Designing a minibinder against 2'-deoxynucleoside 5'-phosphate N-hydrolase 1

The site on this Mycobacteriales protein, 2'-deoxynucleoside 5'-phosphate N-hydrolase 1, mixes nonpolar strand residues with acidic and basic side chains and a long N-terminal loop. The chemical problem is to cover nonpolar surface without stripping water from polar groups that then find no partner. The starting binder has 63 residues and meets the site with two helices. All structures and binding changes here are a computational model's predictions, not observations.

Target sequence: MMAEYPHVQRPKIFVAAPFSNYLNADGVFDRKFRQELEQFYACLASAGFEYFSAQVNEDWGSSPLAPAECVPIDHKELVSSDVVVAVLGSPPSLGVAVELGWASALQKPILILGTAIDSSSMIAGLDRVTNVRFIDRDLGIDVSGRDLGRLVVSRLLPD

Starting binder sequence: MSEKEKEKKKLEGKLFNLFILLNVVKKNMKHPENFSKKEQKMLAKMKKVLEEMIKETEEKLKQ

Modelled complex:
């Protein structure tokens, strides 16, 4: 179907995931969580999706950007994305919550991953004002990055 | 899960994907320099079809 139309690009994914909460005192990103995210990103890339990740953009904390630099970049990347995939923390990360607010205001479809959905009424009710789907799985707890990636890819591909 | 709830989940998934496709089409339409006039007309037609399918799916979800 889409192959009959002009070069419609593959959807771009903005990945909203906890960042500062996973940095230790030395600014080193949690190794286990990084491995799960990398497996997840590899699955998205293998399925042909372009994605943006603040963690990758700042080299997992090794190349940090000041707020005056990273916030405009993250906002621009979200604006240019076709879908937002949010990995919640427990509790949900403040940064992810801000990005969910941006995505909702811009009417982006949102896929929210995590079991802490009900820890915030603003997140729990987001599907009442925006195209939101939930996957009640915690990355690196309930599901590996690879298996979560397969699940997300299946949800993002047309039937 | 009831049959009605299975149908609702199916429609919600369809609606989700329709909005993703609409975003892709709208984004391409913002760069007409990348497309021939024929292709620009096809993009506009795709947008209309997707908007109609979204409306139909939303109406089914109200039932």
């Amino acid at each position: 179907m889409m192959a009959e139309y002009p070069h419609v690009q593959r959807p771009k994914i903005f990945v909203a995931a906890p960042f500062s909460n996973y940095l230790n005192a030395d600014g080193v990103f949690d190794r286990k969580f990084r491995q799960e995210l990398e497996q997840f990103y590899a699955c998205l890339a293998s399925a042909g999706f372009e994605y943006f990740s603040a963690q990758v953009n700042e080299d997992w904390g090794s190349s940090p950007l000041a707020p005056a630099e990273c916030v405009p970049i993250d906002h621009k990347e979200l604006v240019s994305s076709d879908v937002v995939v949010a990995v919640l923390g427990s509790p949900p990360s403040l940064g992810v919550a801000v990005e969910l607010g941006w995505a909702s205001a811009l009417q982006k479809p949102i896929l929210i991953l995590g079991t802490a959905i009900d820890s915030s009424s603003m997140i729990a009710g987001l599907d009442r004002v925006t195209n939101v789907r939930f996957i009640d799985r915690d990355l690196g707890i309930d599901v590996s990055g690879r298996d979560l990636g397969r699940l997300v890819v299946s949800r993002l591909l047309p039937d | 899960m009831s049959e009605k709830e299975k149908e609702k989940k199916k429609l919600e998934g369809k609606l989700f994907n329709l909005f993703i496709l609409l975003n892709v089409v709208k984004k391409n339409m913002k760069h007409p320099e990348n497309f021939s006039k024929k292709e620009q007309k096809m993009l506009a037609k795709m947008k209309k079809v997707l908007e109609e399918m979204i409306k139909e799916t939303e109406e089914k979800l109200k039932q």

Every mutation is in the binder. Each design is made from, and compared with, the current lead, initially the starting sequence.

Design 1 is Phe16Tyr + Phe35Ala + Glu39Leu. Phe16 rests on target Val83, Pro109, Ile110, Leu111, Asn131 and Arg133, Phe35 grazes target His7, and Glu39 has no steady partner. The combination is predicted to be strongly detrimental to binding. The model finds no reliable placement for the binder. Burying a hydroxyl in a largely nonpolar patch may be costly, though the other mutations could contribute.

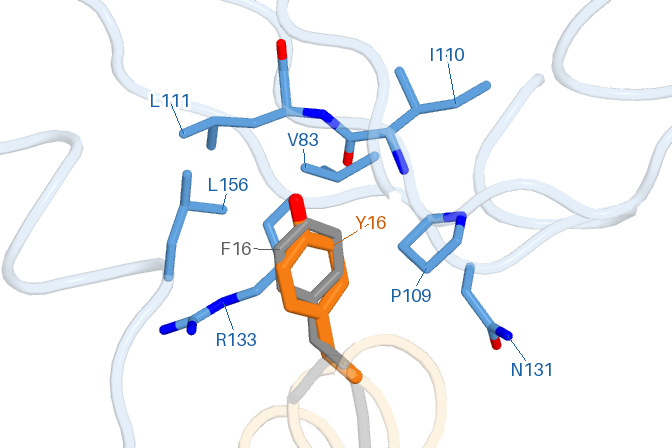
Phe16Tyr, old side chain gray and new orange, with target residues including Val83, Pro109 and Leu111 in blue. Only one of the repeated predictions is pictured each time, with dashes for its possible hydrogen bonds; only those that persist from model to model count as bonds in the text.

Design 2 is Lys27Arg + Met42Glu. Lys27 hydrogen-bonds to the backbone of target Ser80 and forms a salt bridge with target Asp82, while Met42 lies against target Tyr5 and Pro6. Predicted affinity improves, and this becomes the current lead. Arg27 keeps the salt bridge and now hydrogen-bonds to target Gln9. Glu42 touches target Tyr5 and His7, and binder Glu39 and Leu43 also settle against that histidine. Arginine's broad guanidinium group may link polar partners better than lysine does, but neither mutation is tested alone.

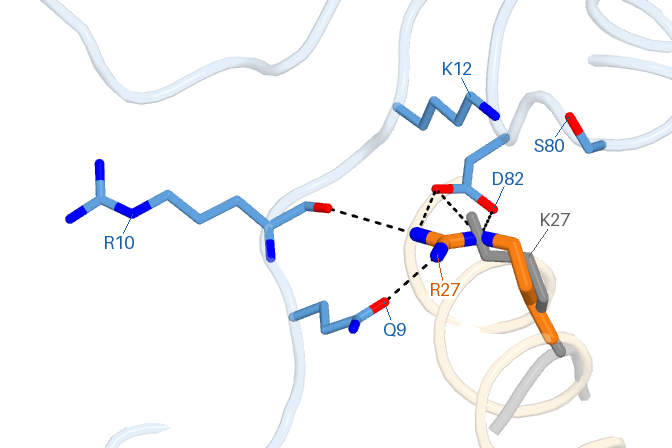
Lys27Arg with target Gln9, Ser80 and Asp82.

Design 3 is Glu12Asp + Phe16His + Ile20Thr. Glu12 brushes target Arg133, Phe16 covers the patch around target Leu111, and Ile20 sits on target Pro11, Val83 and Pro109. With these adopted, the binder is expected to bind far more loosely. No dependable complex emerges, plausibly because polar side chains replace the central nonpolar ones.

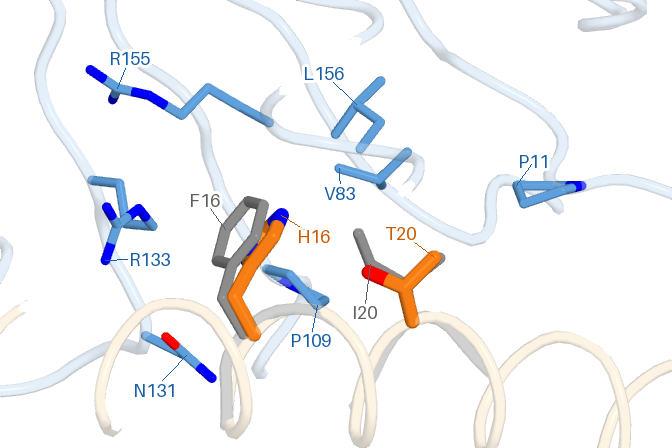
Phe16His and Ile20Thr laid onto the lead's pose, near target Pro11, Val83 and Pro109.

Design 4 is Asn17Phe + Arg27Lys + Asn28Asp. Asn17 touches target Pro158, Arg27 links target Gln9 and Asp82, and Asn28 skims target Val8 and Gln9. Owing to these mutations, the modelled complex weakens greatly. Phe17 adds contact with target Met2, Tyr5 and Leu157, but Lys27 trades target Gln9 for Ser80, and binder Phe35 and Glu39 leave target His7. A poorer hold on this part of the loop may outweigh the added nonpolar contact.

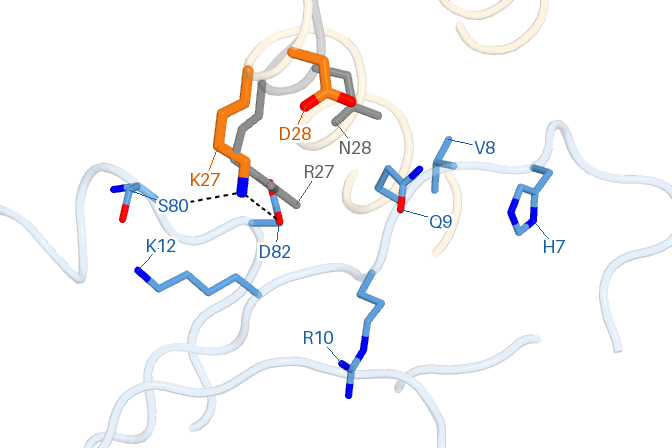
Arg27Lys and Asn28Asp with target Val8, Gln9, Ser80 and Asp82.

Design 5 is Lys9Arg + Phe16Arg + Glu42Leu. Lys9 just reaches target Arg133, Phe16 occupies the nonpolar patch, and Glu42 meets target Tyr5 and His7. In simulations, the variant is predicted to bind much less favorably than the current lead. Its position is unresolved. A likely difficulty is placing a positive charge on nonpolar surface beside target Arg133.

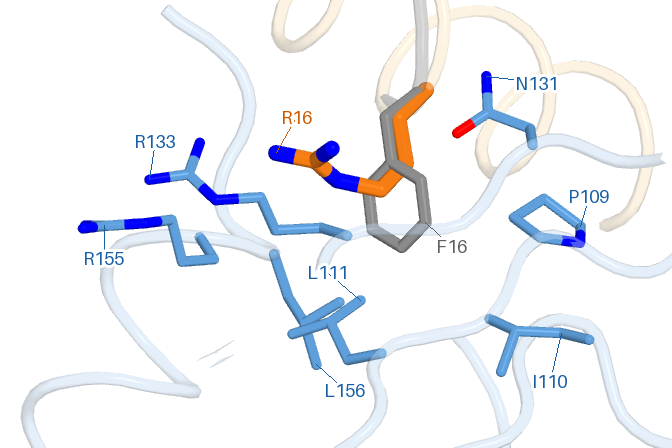
Phe16Arg with target Pro109, Leu111 and Arg133.

Design 6 is Phe16Trp + Asn17Phe + Phe35Tyr. The original residues contact the target's nonpolar patch, Pro158 and His7, respectively. Relative to the current lead, the set is predicted to be detrimental to binding. Trp16 nevertheless reaches further and hydrogen-bonds to the backbone of target Ile110 and Asn131, Phe17 adds target Leu156, and Tyr35 stays on target His7. These contacts do not explain the decline.

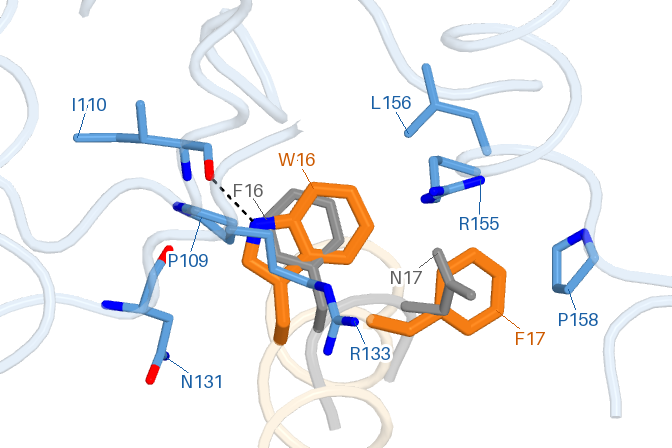
Phe16Trp and Asn17Phe with target Ile110, Asn131, Leu156 and Pro158.

Design 7 is Phe19Tyr + Ile20Val. Phe19 lightly touches target Pro109 and Asn131, and Ile20 covers target Pro11, Val83 and Pro109. Computed affinity is roughly retained, and the lead stays unchanged. Tyr19 remains peripheral and Val20 keeps the same partners, suggesting that a slightly smaller branched, nonpolar side chain suffices at position 20.

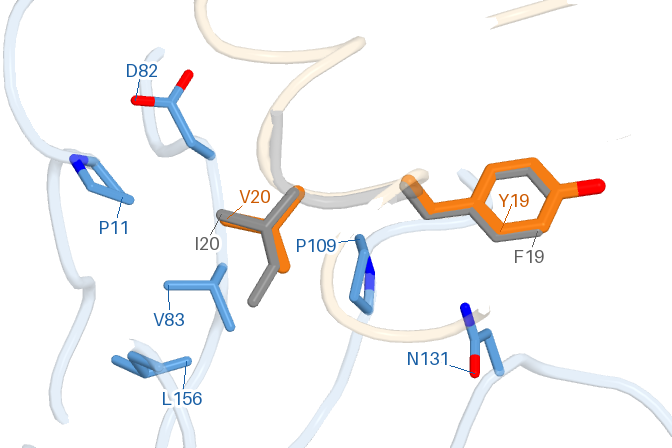
Ile20Val and Phe19Tyr with target Pro11, Val83, Pro109 and Asn131.

Design 8 is Asn23Ala + Val24Tyr + Arg27Gln. All three original residues meet target Asp82: Asn23 bonds to its backbone, Val24 lies against it and target Pro11, and Arg27 pairs with its charge. Once these are adopted, the binder is predicted to hold far more loosely. The model cannot place it with confidence. Lost polar bonds and crowding by tyrosine are both plausible causes.

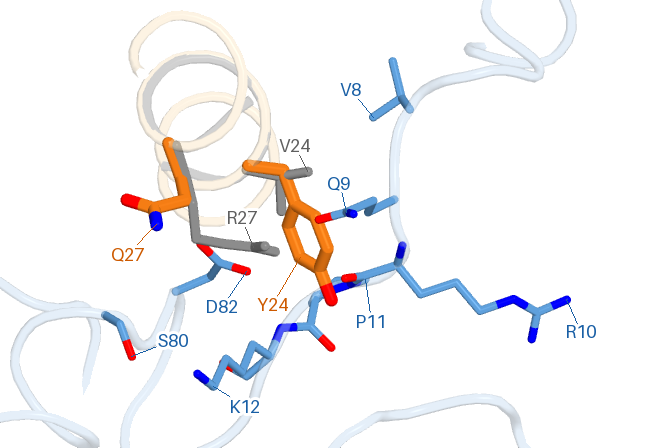
Val24Tyr and Arg27Gln laid onto the lead's pose, near target Gln9, Pro11 and Asp82.

Design 9 is Glu39Asp + Met46Phe. Glu39 leans on target His7, and Met46 on target Met2 and Tyr5. The modelled complex stays about as stable as before, and neither mutation is kept. Asp39 hydrogen-bonds to target His7 while binder Leu43 leaves it, and Phe46 exchanges target Met2 for Met1. The gains and losses may cancel.

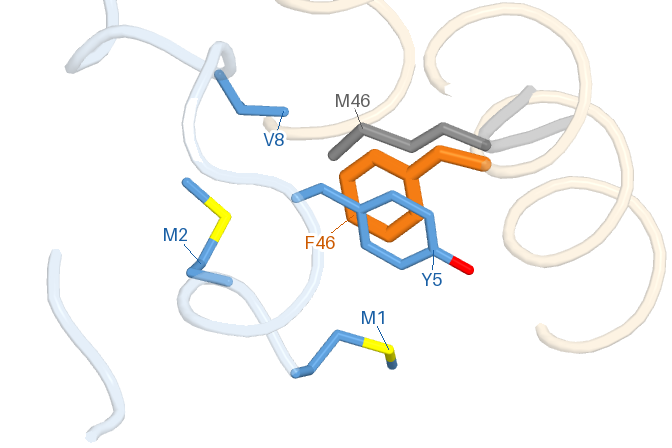
Met46Phe with target Met1, Met2, Tyr5 and Val8.

Design 10 is Val24Ile + Arg27Ala + Glu42Lys. Val24 contacts target Pro11 and Asp82, Arg27 target Gln9 and Asp82, and Glu42 target Tyr5 and His7. In simulations, this variant's computed binding is far less favorable than the lead's. It has no trustworthy bound arrangement. Alanine can supply neither arginine's salt bridge nor its hydrogen bond, which probably contributes.

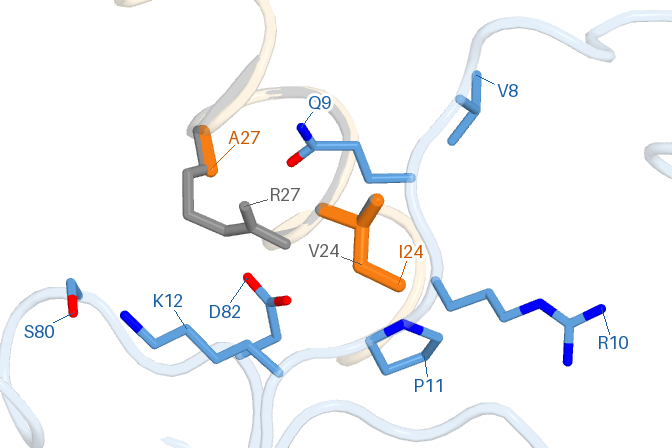
Val24Ile and Arg27Ala laid onto the lead's pose, near target Gln9, Pro11 and Asp82.

Design 11 is Asn23Lys + Asn28Ser + Met46Trp. Asn23 bonds to the backbone of target Asp82, Asn28 grazes target Val8 and Gln9, and Met46 touches target Met2 and Tyr5. The set is expected to be detrimental to binding. Lys23 bonds instead to the backbone of target Gln107, Ser28 has no steady partner, and Trp46 lies across target Glu4, Tyr5 and Pro6. Binder Phe35 and Glu39 lose target His7, so the larger side chains may disturb the fit along the loop.

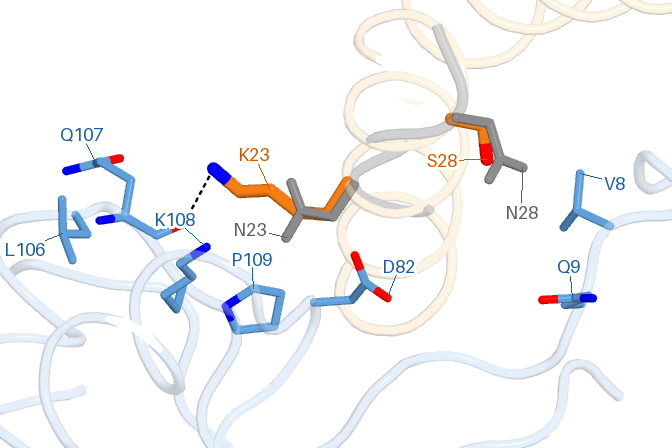
Asn23Lys and Asn28Ser with target Gln9, Asp82, Gln107 and Pro109.

Design 12 is Glu12Tyr + Asn23Asp + Arg27Ile. Glu12 is at the fringe of target Arg133, while Asn23 and Arg27 hold target Asp82. Predicted affinity is sharply diminished. No convincing binding mode remains. Removing a positive partner and adding a carboxylate probably turns attraction to target Asp82 into repulsion.

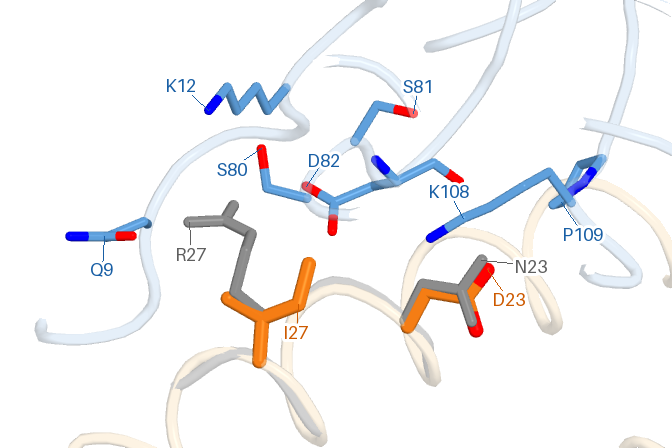
Arg27Ile and Asn23Asp laid onto the lead's pose, near target Gln9, Ser80 and Asp82.

Design 13 is Asn17Tyr + Asn28Gln + Glu42Met. Asn17 meets target Pro158, Asn28 brushes target Val8 and Gln9, and Glu42 rests on target Tyr5 and His7. With these in place, the binder is expected to bind about as before, so the lead stands. Tyr17 adds target Met1 and Leu156, and Gln28 hydrogen-bonds to the backbone of target His7 and Gln9. Met42 loses steady contact, however, and binder Phe35 and Leu43 leave target His7, perhaps offsetting the gains.

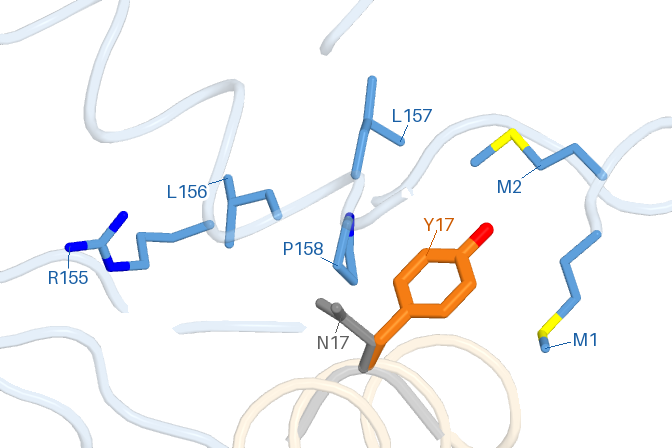
Asn17Tyr with target Met1, Leu156 and Pro158.

Design 14 is Lys9Glu + Glu12Lys + Gly13Asp. Each original residue makes only glancing contact with target Arg133. Owing to the mutations, the modelled complex strengthens, and this becomes the current lead. Glu9 forms a salt bridge with target Arg133, and Asp13 with target Arg133 and Arg155. Charge complementarity is the likely reason, apparently enough to outweigh Lys12 bringing a like charge close to target Arg133.

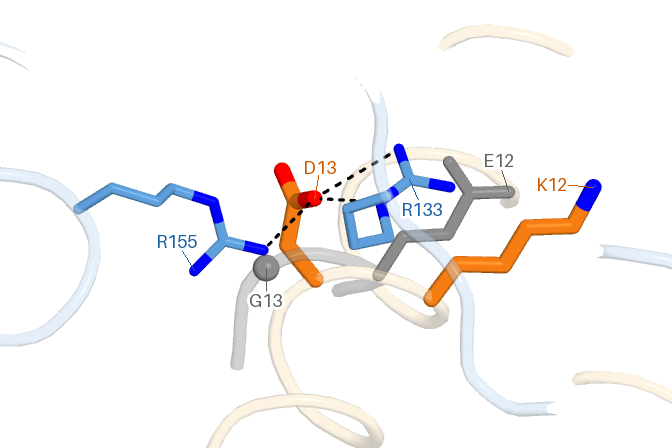
Gly13Asp and Glu12Lys with target Arg133 and Arg155.

Design 15 is Asn17Tyr + Phe19Asp + Asn28Gln. In the new lead, Asn17 hydrogen-bonds to target Arg155, Phe19 lies on target Asn131, and Asn28 skims target His7, Val8 and Gln9. In simulations, the variant is predicted to bind more favorably, and it takes over as the current lead. Tyr17 rests on target Pro158, Asp19 touches target Pro109 and hydrogen-bonds to target Asn131, and the longer Gln28 again reaches the loop backbone. Design 13 shares two of these mutations, so the difference could lie in Asp19, the retained Glu42 or the charges introduced since.

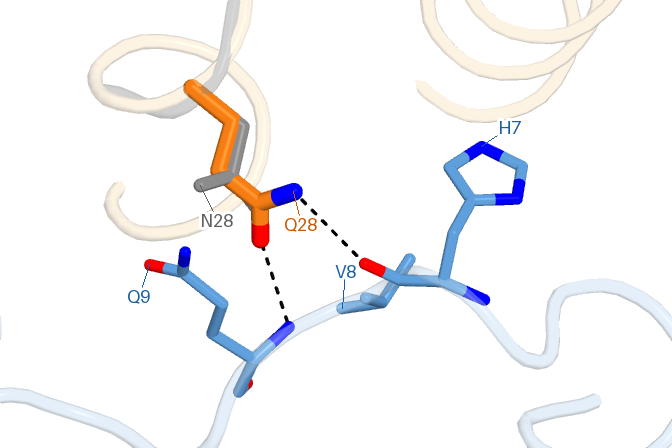
Asn28Gln with target His7, Val8 and Gln9.

Design 16 is Arg27Leu + Glu39Arg. Arg27 links target Gln9 and Asp82, and Glu39 meets target His7 through packing and a backbone hydrogen bond. The pair is predicted to be detrimental to binding. The binder shifts, Leu27 lies against target Ser80 and Asp82 without polar bonds, and Arg39 scarcely reaches target His7. Losing these anchors probably allows the movement.

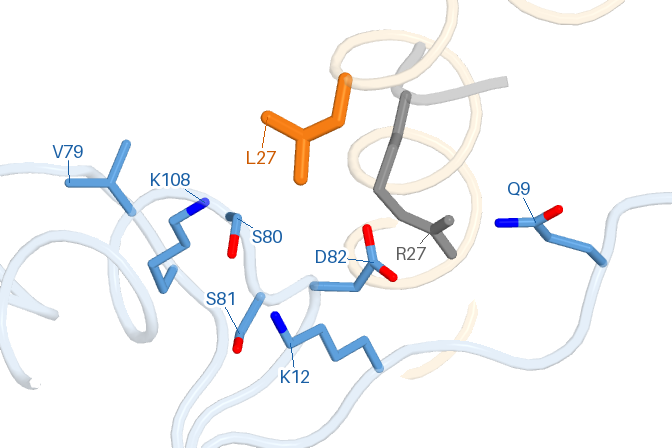
Arg27Leu with target Gln9, Ser80 and Asp82.

The best design overall is design 15, predicted to bind far better than the start and with a confidently modelled interface. It carries Lys9Glu + Glu12Lys + Gly13Asp + Asn17Tyr + Phe19Asp + Lys27Arg + Asn28Gln + Met42Glu.

Final binder sequence: MSEKEKEKEKLKDKLFYLDILLNVVKRQMKHPENFSKKEQKELAKMKKVLEEMIKETEEKLKQ

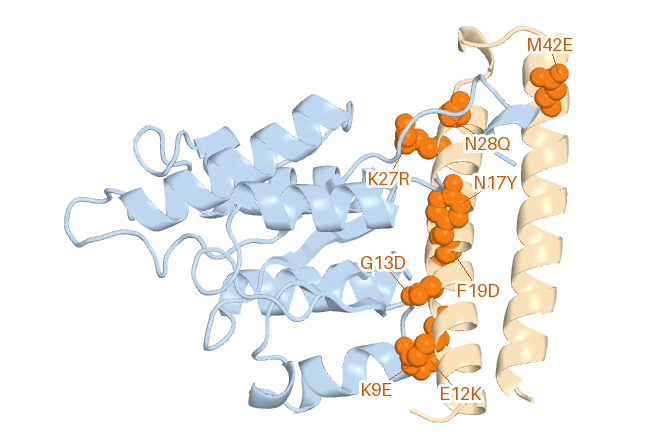
The whole final complex, target pale blue and binder pale orange, with side chains that differ from the start as orange spheres.

Because mutations always come in groups, preferences at single positions remain inferences. The predictions favor a nonpolar center on the binder's first helix, with Phe16 over target Pro109, Ile110 and Leu111, isoleucine or valine at position 20, and a compact Val24. On one side, they favor binder Asn23 and Arg27 facing target Asp82, with Gln28 reaching the loop backbone. On the other, they favor acidic residues at binder positions 9 and 13 facing target Arg133 and Arg155, with Asp19 available to target Asn131. On the second helix, binder Glu39, Glu42 and Met46 cover the loop around target Tyr5 and His7, with some room for substitution.

The predictions argue against sets that put a polar, charged or larger side chain at binder position 16, make position 20 polar, or replace Asn23 or Arg27. They also give little reason to add bulk merely to touch more of the target, favoring matched charges and hydrogen bonds around an intact nonpolar center.